# Reshaping an antibody interface against a KTSC domain-containing protein

The starting design is an antibody Fv that sits across several strands and a loop of its target, a KTSC domain-containing protein. All structures and binding outcomes here are computed, not measured.

Target: MANILVTSYYSRWDLKEHKGRIAMYDSSNQLIENHLFSDPAEFQAVVSMLRNEKPLWYDTQVQHLRTGSEPVGEGENRMHEGV

Starting design: VH: QVQLVQSGAEVKKPGASVKVSCKASGYTFTSDWMNWVRQAPRQGLEWMGMIDPKDGETRYAQKFKDRVTMTRDTSTSTVYMELSSLRSEDTAVYYCARQVRSEEGFWLMQYWGQGTLVTVSS VL: DIVMTQTPLSLSVTPGQPASISCRSSESRLHKNRSPSIYWYLHKPGQPPQLLIYLMDLRLSGVPDRFSGSGSGTDFTLKISRVEAEDVGVYYCMQDRLYLRTFGGGTKVEIK

Backbone model:
Amino acid sequence: MANILVTSYYSRWDLKEHKGRIAMYDSSNQLIENHLFSDPAEFQAVVSMLRNEKPLWYDTQVQHLRTGSEPVGEGENRMHEGV
Amino acid sequence: QVQLVQSGAEVKKPGASVKVSCKASGYTFTSDWMNWVRQAPRQGLEWMGMIDPKDGETRYAQKFKDRVTMTRDTSTSTVYMELSSLRSEDTAVYYCARQVRSEEGFWLMQYWGQGTLVTVSS
Amino acid sequence: DIVMTQTPLSLSVTPGQPASISCRSSESRLHKNRSPSIYWYLHKPGQPPQLLIYLMDLRLSGVPDRFSGSGSGTDFTLKISRVEAEDVGVYYCMQDRLYLRTFGGGTKVEIK
Repeated sequence: MANILVTSYYSRWDLKEHKGRIAMYDSSNQLIENHLFSDPAEFQAVVSMLRNEKPLWYDTQVQHLRTGSEPVGEGENRMHEGV
Repeated sequence: QVQLVQSGAEVKKPGASVKVSCKASGYTFTSDWMNWVRQAPRQGLEWMGMIDPKDGETRYAQKFKDRVTMTRDTSTSTVYMELSSLRSEDTAVYYCARQVRSEEGFWLMQYWGQGTLVTVSS
Repeated sequence: DIVMTQTPLSLSVTPGQPASISCRSSESRLHKNRSPSIYWYLHKPGQPPQLLIYLMDLRLSGVPDRFSGSGSGTDFTLKISRVEAEDVGVYYCMQDRLYLRTFGGGTKVEIK
């Protein structure tokens, strides 16, 4: 149970209490992690990963949010992102 | 409106099986996982497992995994929970409960059926 | 497996007075920054369970504001600021973790 693919998330920054919350879900819409944040920079970094990275994995043993691995320089054609 | 309507009460003998149904209406049946929770007399709530109606994928609580089977029929929007090798301690009210995405974006076990009493007695 | 321990087992409350129900998780890796998914349900006689509080402290829409949830680490609390007759029933905490849902043993709330 080390790595779980993150497929959706909910994020909230409480403007009154200055606190963040992120709930992450897997492909079965089952909760992976509900994490509370008091540091706005940490919250922003995690939201940035969730918004910008695909695939994204959560390692439950060490509580790491991490990208996948891809071969470097394997001669694949560059893919343009859809419009 | 969302409705979960369960089958009627059943009386069974030890060693038999029971199959409880939960018919869903008022939403897209395949969009949300369905859970089963039971409560024996003078006992607390106990989660048994869940099924994804889209493809029939299941997750079972360890206590029940050798005796429970959950299935669905998308043509009738119905989920089934079958419990085999019944014992007297399986006497309980069995509930289906829908996991739904709330307006705020959280996945919650919020809507419950009315419950089905299963009595196991000799 | 996770065990959710509730206290007290029952609570007899004068109408209009506060009530407090505790729930403790046996999950050993909880710490203040990791907030487990704790839910509070009310099971009234003759009705299916109803969700009150989700993800520890978020109140479901339509639930009166006299209900509040809190906690950190392994210890969680449901508070009812002023108990009313309609609040009678058995309250359950539940933890949702890694495809496993575990209810506490329940706390019966009665009016005296």

Numbering is sequential along each chain. Heavy-chain Trp33, Gln99 and Trp107 join light-chain Tyr99 and Arg101 around the target's Ser28–Leu31 loop. Along the strands, light-chain CDR-L1 meets target Glu33–Leu36, and CDR-L2 meets target Arg21. Each mutant is built on, and compared with, the best design so far, called the template.

## 1. Light-chain Ser35Lys/Tyr99Arg/Arg101Thr

The short version for Ser35Lys/Tyr99Arg/Arg101Thr: much worse predicted binding. In the template, Ser35 hydrogen-bonds to target Asn34, Tyr99 to target Asp26, and Arg101 to target Gln30. The mutant cannot be placed reliably, perhaps because these polar contacts are disturbed together.

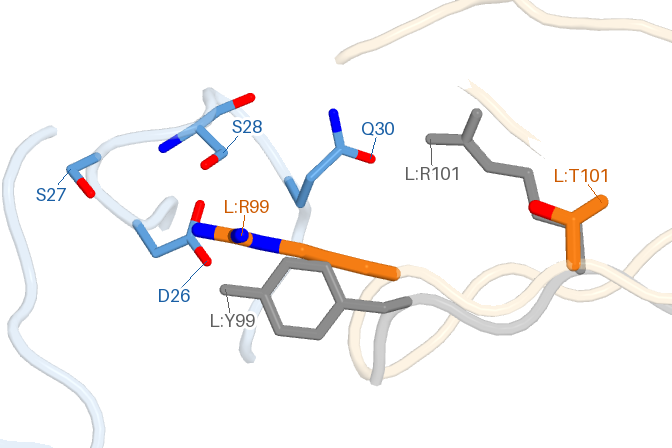
Light-chain Tyr99Arg/Arg101Thr on the template's pose near target Asp26 and Gln30, with old side chains gray, new ones orange and target residues blue. Each close-up shows one of several predicted models, with close polar atoms joined by dashes; the text follows the consensus of the predictions, so the two can differ.

## 2. Light-chain Arg29Thr/Asn33Leu/Leu58Ser

The Arg29Thr/Asn33Leu/Leu58Ser mutant's predicted affinity falls sharply. Arg29 only grazes target Gln61, Asn33 bonds to target His35 through its backbone, and Leu58 rests against target Arg21. A small, polar serine may forfeit that packing, but no dependable pose emerges to confirm it.

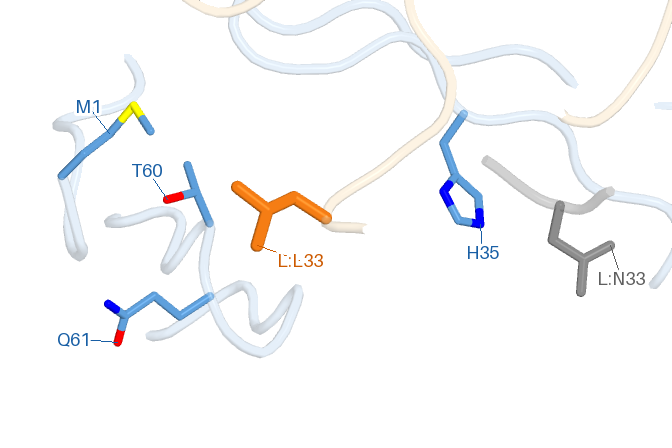
Light-chain Asn33Leu on the template's pose near target His35.

## 3. Heavy-chain Trp33Val, light-chain Leu55Lys

With Trp33Val/Leu55Lys applied, binding is predicted to be greatly reduced. Trp33 lies against target Ser28 and hydrogen-bonds to its backbone, which valine's side chain cannot do. Leu55 contacts target Asn34 and Arg21, so lysine could meet a like charge, though the mutant's placement is uncertain.

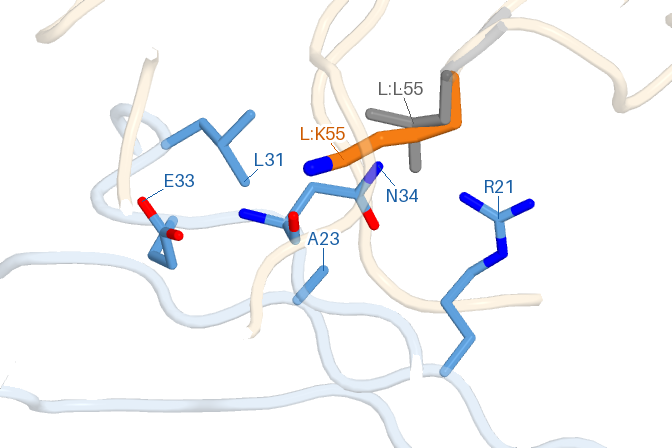
Light-chain Leu55Lys on the template's pose near target Arg21 and Asn34.

## 4. Light-chain Leu55Phe/Leu98Phe/Tyr99Phe

Against the template, Leu55Phe/Leu98Phe/Tyr99Phe is predicted to leave a far poorer binder. The leucines sit against target Asn34 and Thr60, where rigid rings may not fit. Phenylalanine also lacks the Tyr99 hydroxyl that bonds to target Asp26. No convincing complex results.

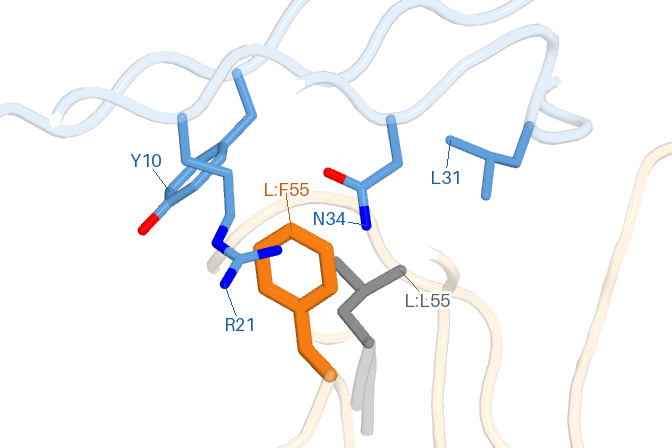
Light-chain Leu55Phe beside target Arg21 and Asn34.

## 5. Light-chain Asn33Lys/Met56Leu

Asn33Lys/Met56Leu makes for a much worse predicted binder. Asn33 reaches target His35 through a backbone bond, and Met56 merely brushes target Leu36. These contacts do not explain so large a drop, and the new pose is unresolved.

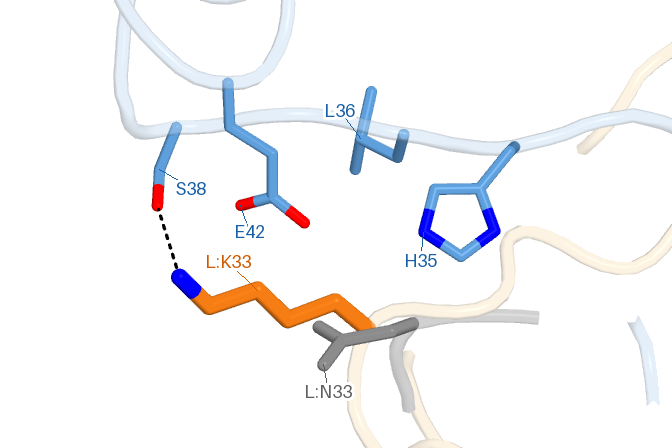
Light-chain Asn33Lys near target His35 and Leu36.

## 6. Heavy-chain Trp107Tyr, light-chain Asn33Lys/Leu98Pro

In short, Trp107Tyr/Asn33Lys/Leu98Pro is expected to bind far worse. Tyrosine offers less surface where Trp107 covers target Tyr25 and Asn29, and proline may distort the antibody loop beside target Thr60. There is no trustworthy pose, however, and Asn33Lys recurs from mutant 5, so the cause stays open.

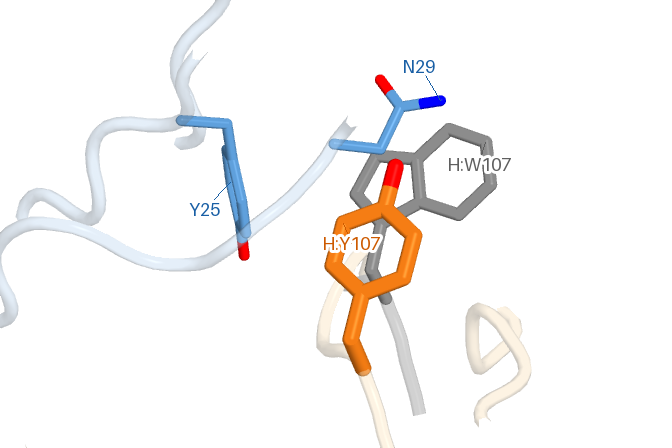
Heavy-chain Trp107Tyr beside target Tyr25 and Asn29.

## 7. Heavy-chain Gln99Tyr, light-chain Asp96Glu

The Gln99Tyr/Asp96Glu mutant's computed affinity increases. Tyrosine preserves glutamine's hydrogen bond to the backbone of target Asn29, while exchanging a bond to target Gln30 for packing. A ring with a polar tip plausibly suits this loop by providing both surface and a bonding group. Glu96, like the aspartate, only skims target Leu31, and now brushes target Gln30 too. Neither mutation is tested alone, and both enter the template.

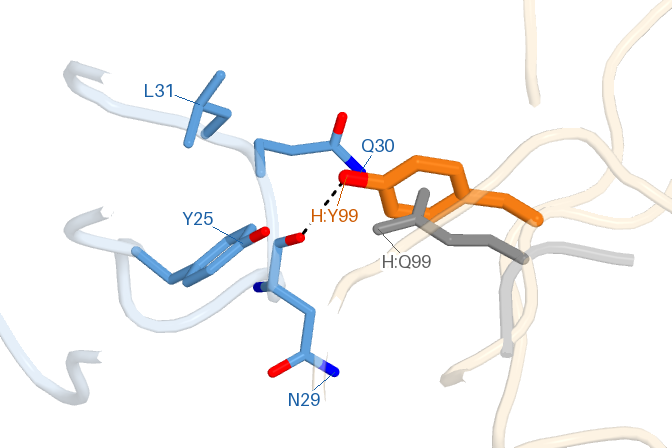
Heavy-chain Gln99Tyr beside target Asn29 and Gln30.

## 8. Light-chain Ser35Gly/Asp57Glu/Arg97His

With Ser35Gly/Asp57Glu/Arg97His, modelled binding is reduced. Glycine keeps the backbone bonds to target Asn34 but loses serine's side-chain bond and its packing against target Asn34 and Leu36, a possible cause. Glu57 retains the salt bridge to target Arg21, and position 97 has no lasting contact either way.

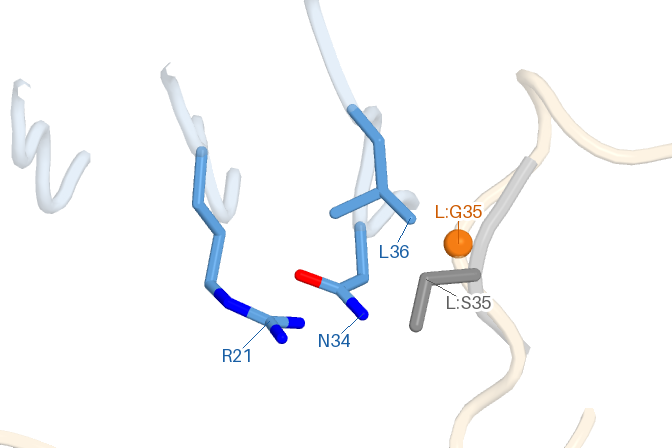
Light-chain Ser35Gly beside target Asn34 and Leu36.

## 9. Heavy-chain Tyr99Gly, light-chain Arg29Leu/Leu55Tyr

Relative to the template, Tyr99Gly/Arg29Leu/Leu55Tyr is predicted to give a poorer binder. Glycine gives up the contacts with target Asn29 and Gln30, while Leu29 loses an already faint touch. Tyr55 only grazes target Arg21 and Asn34, where leucine bonds and packs. The antibody shifts, and heavy-chain Phe106 leaves target Tyr10 and Ala23, suggesting that the cost spreads beyond the mutated sites.

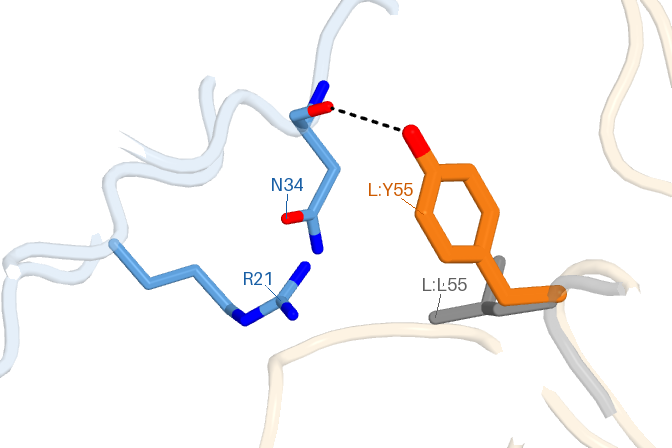
Light-chain Leu55Tyr near target Arg21 and Asn34, with the template laid onto the new pose.

## 10. Light-chain Arg34Thr/Ser35Tyr/Glu96Arg

Put briefly, Arg34Thr/Ser35Tyr/Glu96Arg is predicted to bind much more weakly. Threonine cannot reproduce Arg34's salt bridge to target Glu33, tyrosine may crowd serine's place beside target Asn34, and Glu96Arg reverses a charge near target Leu31. Without a credible pose, these remain guesses.

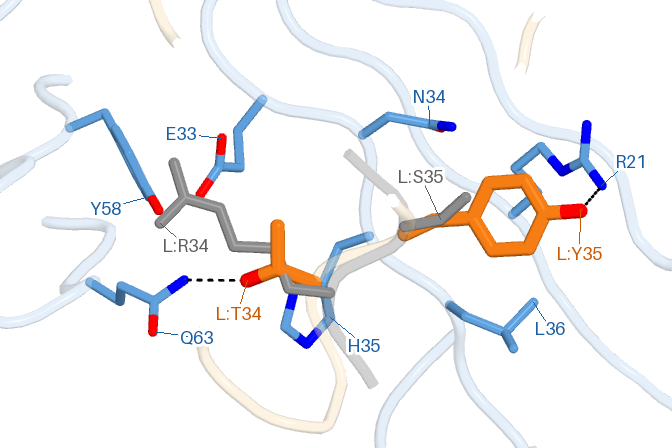
Light-chain Arg34Thr/Ser35Tyr near target Glu33, Asn34 and Leu36.

## 11. Heavy-chain Trp107Lys, light-chain Leu58Gln/Tyr99Lys

Predicted affinity drops steeply for Trp107Lys/Leu58Gln/Tyr99Lys. The original side chains press against target Tyr25, Arg21 and Gln30, respectively. Flexible polar chains probably replace those aromatic and nonpolar surfaces poorly, and no clear binding mode appears.

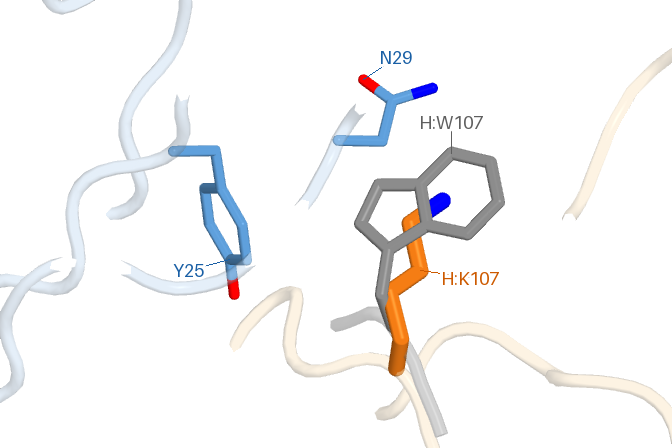
Heavy-chain Trp107Lys beside target Tyr25 and Asn29.

## 12. Light-chain Asp57Tyr/Tyr99Thr

With Asp57Tyr/Tyr99Thr in place, binding is expected to be much reduced. Tyrosine removes the charge that pairs with target Arg21, and threonine is probably too short to take over Tyr99's contacts with target Asp26 and Gln30. Where this mutant sits is unclear.

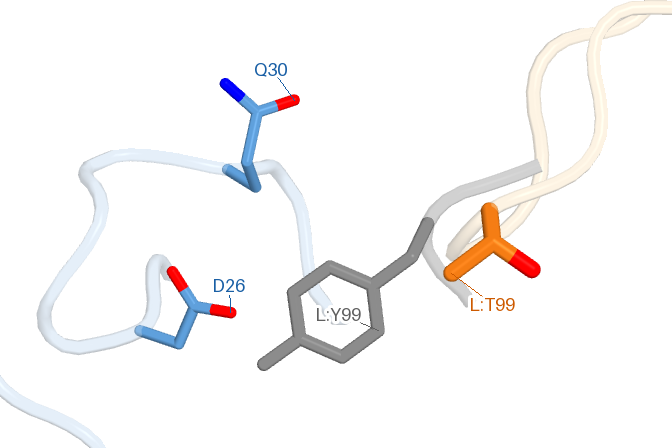
Light-chain Tyr99Thr beside target Asp26 and Gln30.

## 13. Heavy-chain Glu57Tyr, light-chain Met56Glu

Glu57Tyr/Met56Glu is predicted to leave binding about unchanged. Where methionine only brushes target Leu36, Glu56 forms a salt bridge to target Arg21 and a hydrogen bond to target Asn34. Tyr57 loses a marginal touch on target Ser28. As the pose shifts, light-chain Leu55 and Leu58 lose packing and heavy-chain Trp107 loses its backbone bond. Gains and losses may cancel, and the template stays.

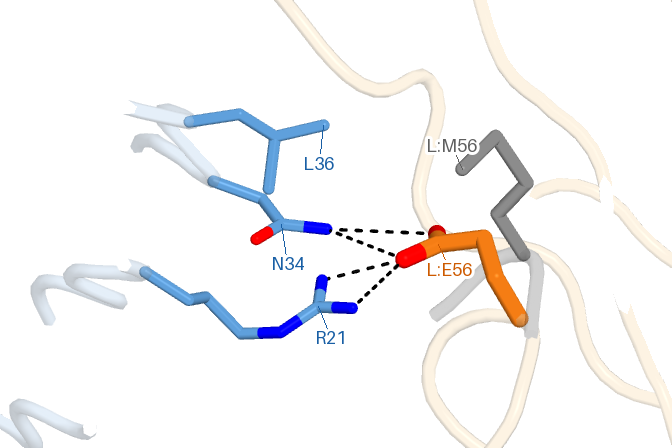
Light-chain Met56Glu beside target Arg21, Asn34 and Leu36.

## 14. Heavy-chain Met50Gln/Glu104Met/Phe106Arg

Met50Gln/Glu104Met/Phe106Arg makes for a far worse modelled binder. Gln50 swaps packing on target Gln30 for a hydrogen bond, and Met104 makes fuller contact with target Tyr10. Arg106 keeps phenylalanine's contact with target Tyr10, but loses target Ala23 and brings positive charge close to target Arg21. Repulsion may outweigh the gains.

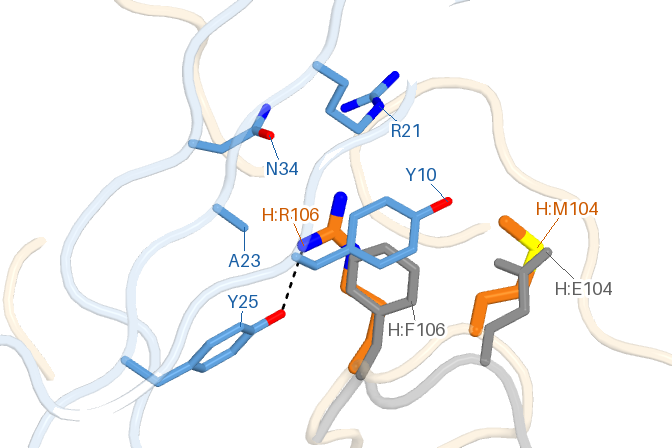
Heavy-chain Glu104Met/Phe106Arg near target Tyr10, Arg21 and Ala23.

## 15. Heavy-chain Trp107Val, light-chain Asp57Glu

The short version for Trp107Val/Asp57Glu: far worse computed binding. Both positions keep their partners, target Tyr25 and Asn29 for valine and target Arg21 for glutamate. Elsewhere, despite new hydrogen bonds, heavy-chain Met50 and Tyr99 lose their hold on the target loop. The altered side-chain sizes may change how that loop is seated.

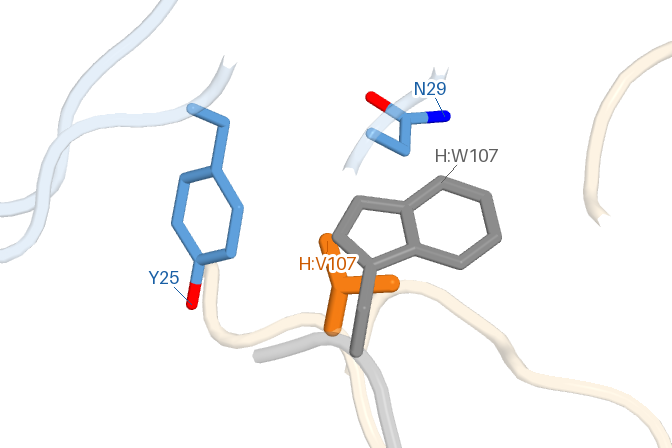
Heavy-chain Trp107Val beside target Tyr25 and Asn29.

## 16. Heavy-chain Val100Ala, light-chain Pro36Ala/Leu98Arg

The Val100Ala/Pro36Ala/Leu98Arg mutant's predicted affinity rises. Leu98 hardly reaches target Ile4 and Thr60, whereas Arg98 lies along target Ile4, Gln30 and Ile32 and forms a salt bridge with target Asp26. Its long stem and charged tip seem suited to this partly nonpolar, partly acidic patch. Light-chain Tyr99 switches from target Asp26 to Ser28, and heavy-chain Met50 leaves target Gln30. Position 100 still makes no steady contact and position 36 still grazes target Asn34, though either alanine could help indirectly. All three mutations are kept.

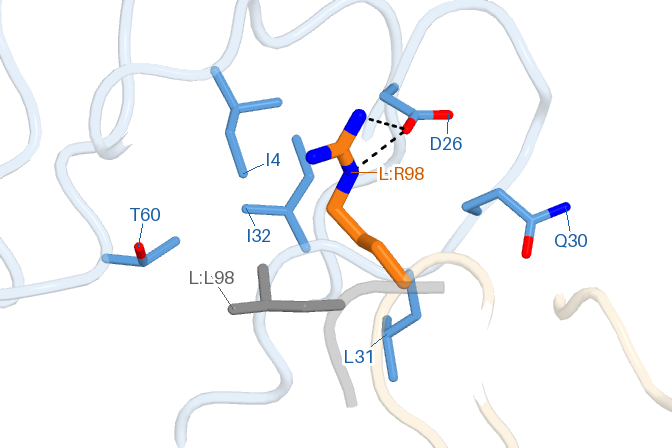
Light-chain Leu98Arg among target Ile4, Asp26, Gln30 and Ile32.

## The resulting design

Mutant 16 is the best overall, carrying heavy-chain Gln99Tyr/Val100Ala and light-chain Pro36Ala/Asp96Glu/Leu98Arg. It is predicted to bind far better than the starting design, with moderate confidence in the modelled interface.

Final design: VH: QVQLVQSGAEVKKPGASVKVSCKASGYTFTSDWMNWVRQAPRQGLEWMGMIDPKDGETRYAQKFKDRVTMTRDTSTSTVYMELSSLRSEDTAVYYCARYARSEEGFWLMQYWGQGTLVTVSS VL: DIVMTQTPLSLSVTPGQPASISCRSSESRLHKNRSASIYWYLHKPGQPPQLLIYLMDLRLSGVPDRFSGSGSGTDFTLKISRVEAEDVGVYYCMQERRYLRTFGGGTKVEIK

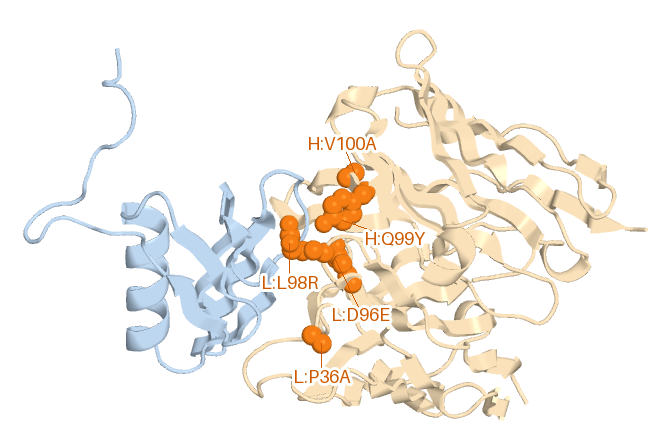
The final complex, with the target pale blue, the antibody pale orange and side chains that differ from the start as orange spheres.

## What this target wants from a binder

The predictions favor side chains that combine packing with polar bonding around the target's Asp26–Ile32 stretch. That means tyrosine at heavy-chain 99 for target Asn29 and arginine at light-chain 98 for target Asp26 and the nearby isoleucines. Heavy-chain Trp33 and Trp107 and light-chain Tyr99 supply aromatic surface, while light-chain Arg101 bonds to target Gln30.

Around target Arg21, they favor aspartate at light-chain 57, leucines at light-chain 55 and 58, and phenylalanine at heavy-chain 106. Light-chain Asn33, Arg34 and Ser35 also look worth keeping, although they are not among the final model's main contacts.

They disfavor positive charge near target Arg21, bulky rings at light-chain 55 and shrinking the interface aromatics. Because every mutant combines mutations, these preferences for individual positions remain inferences.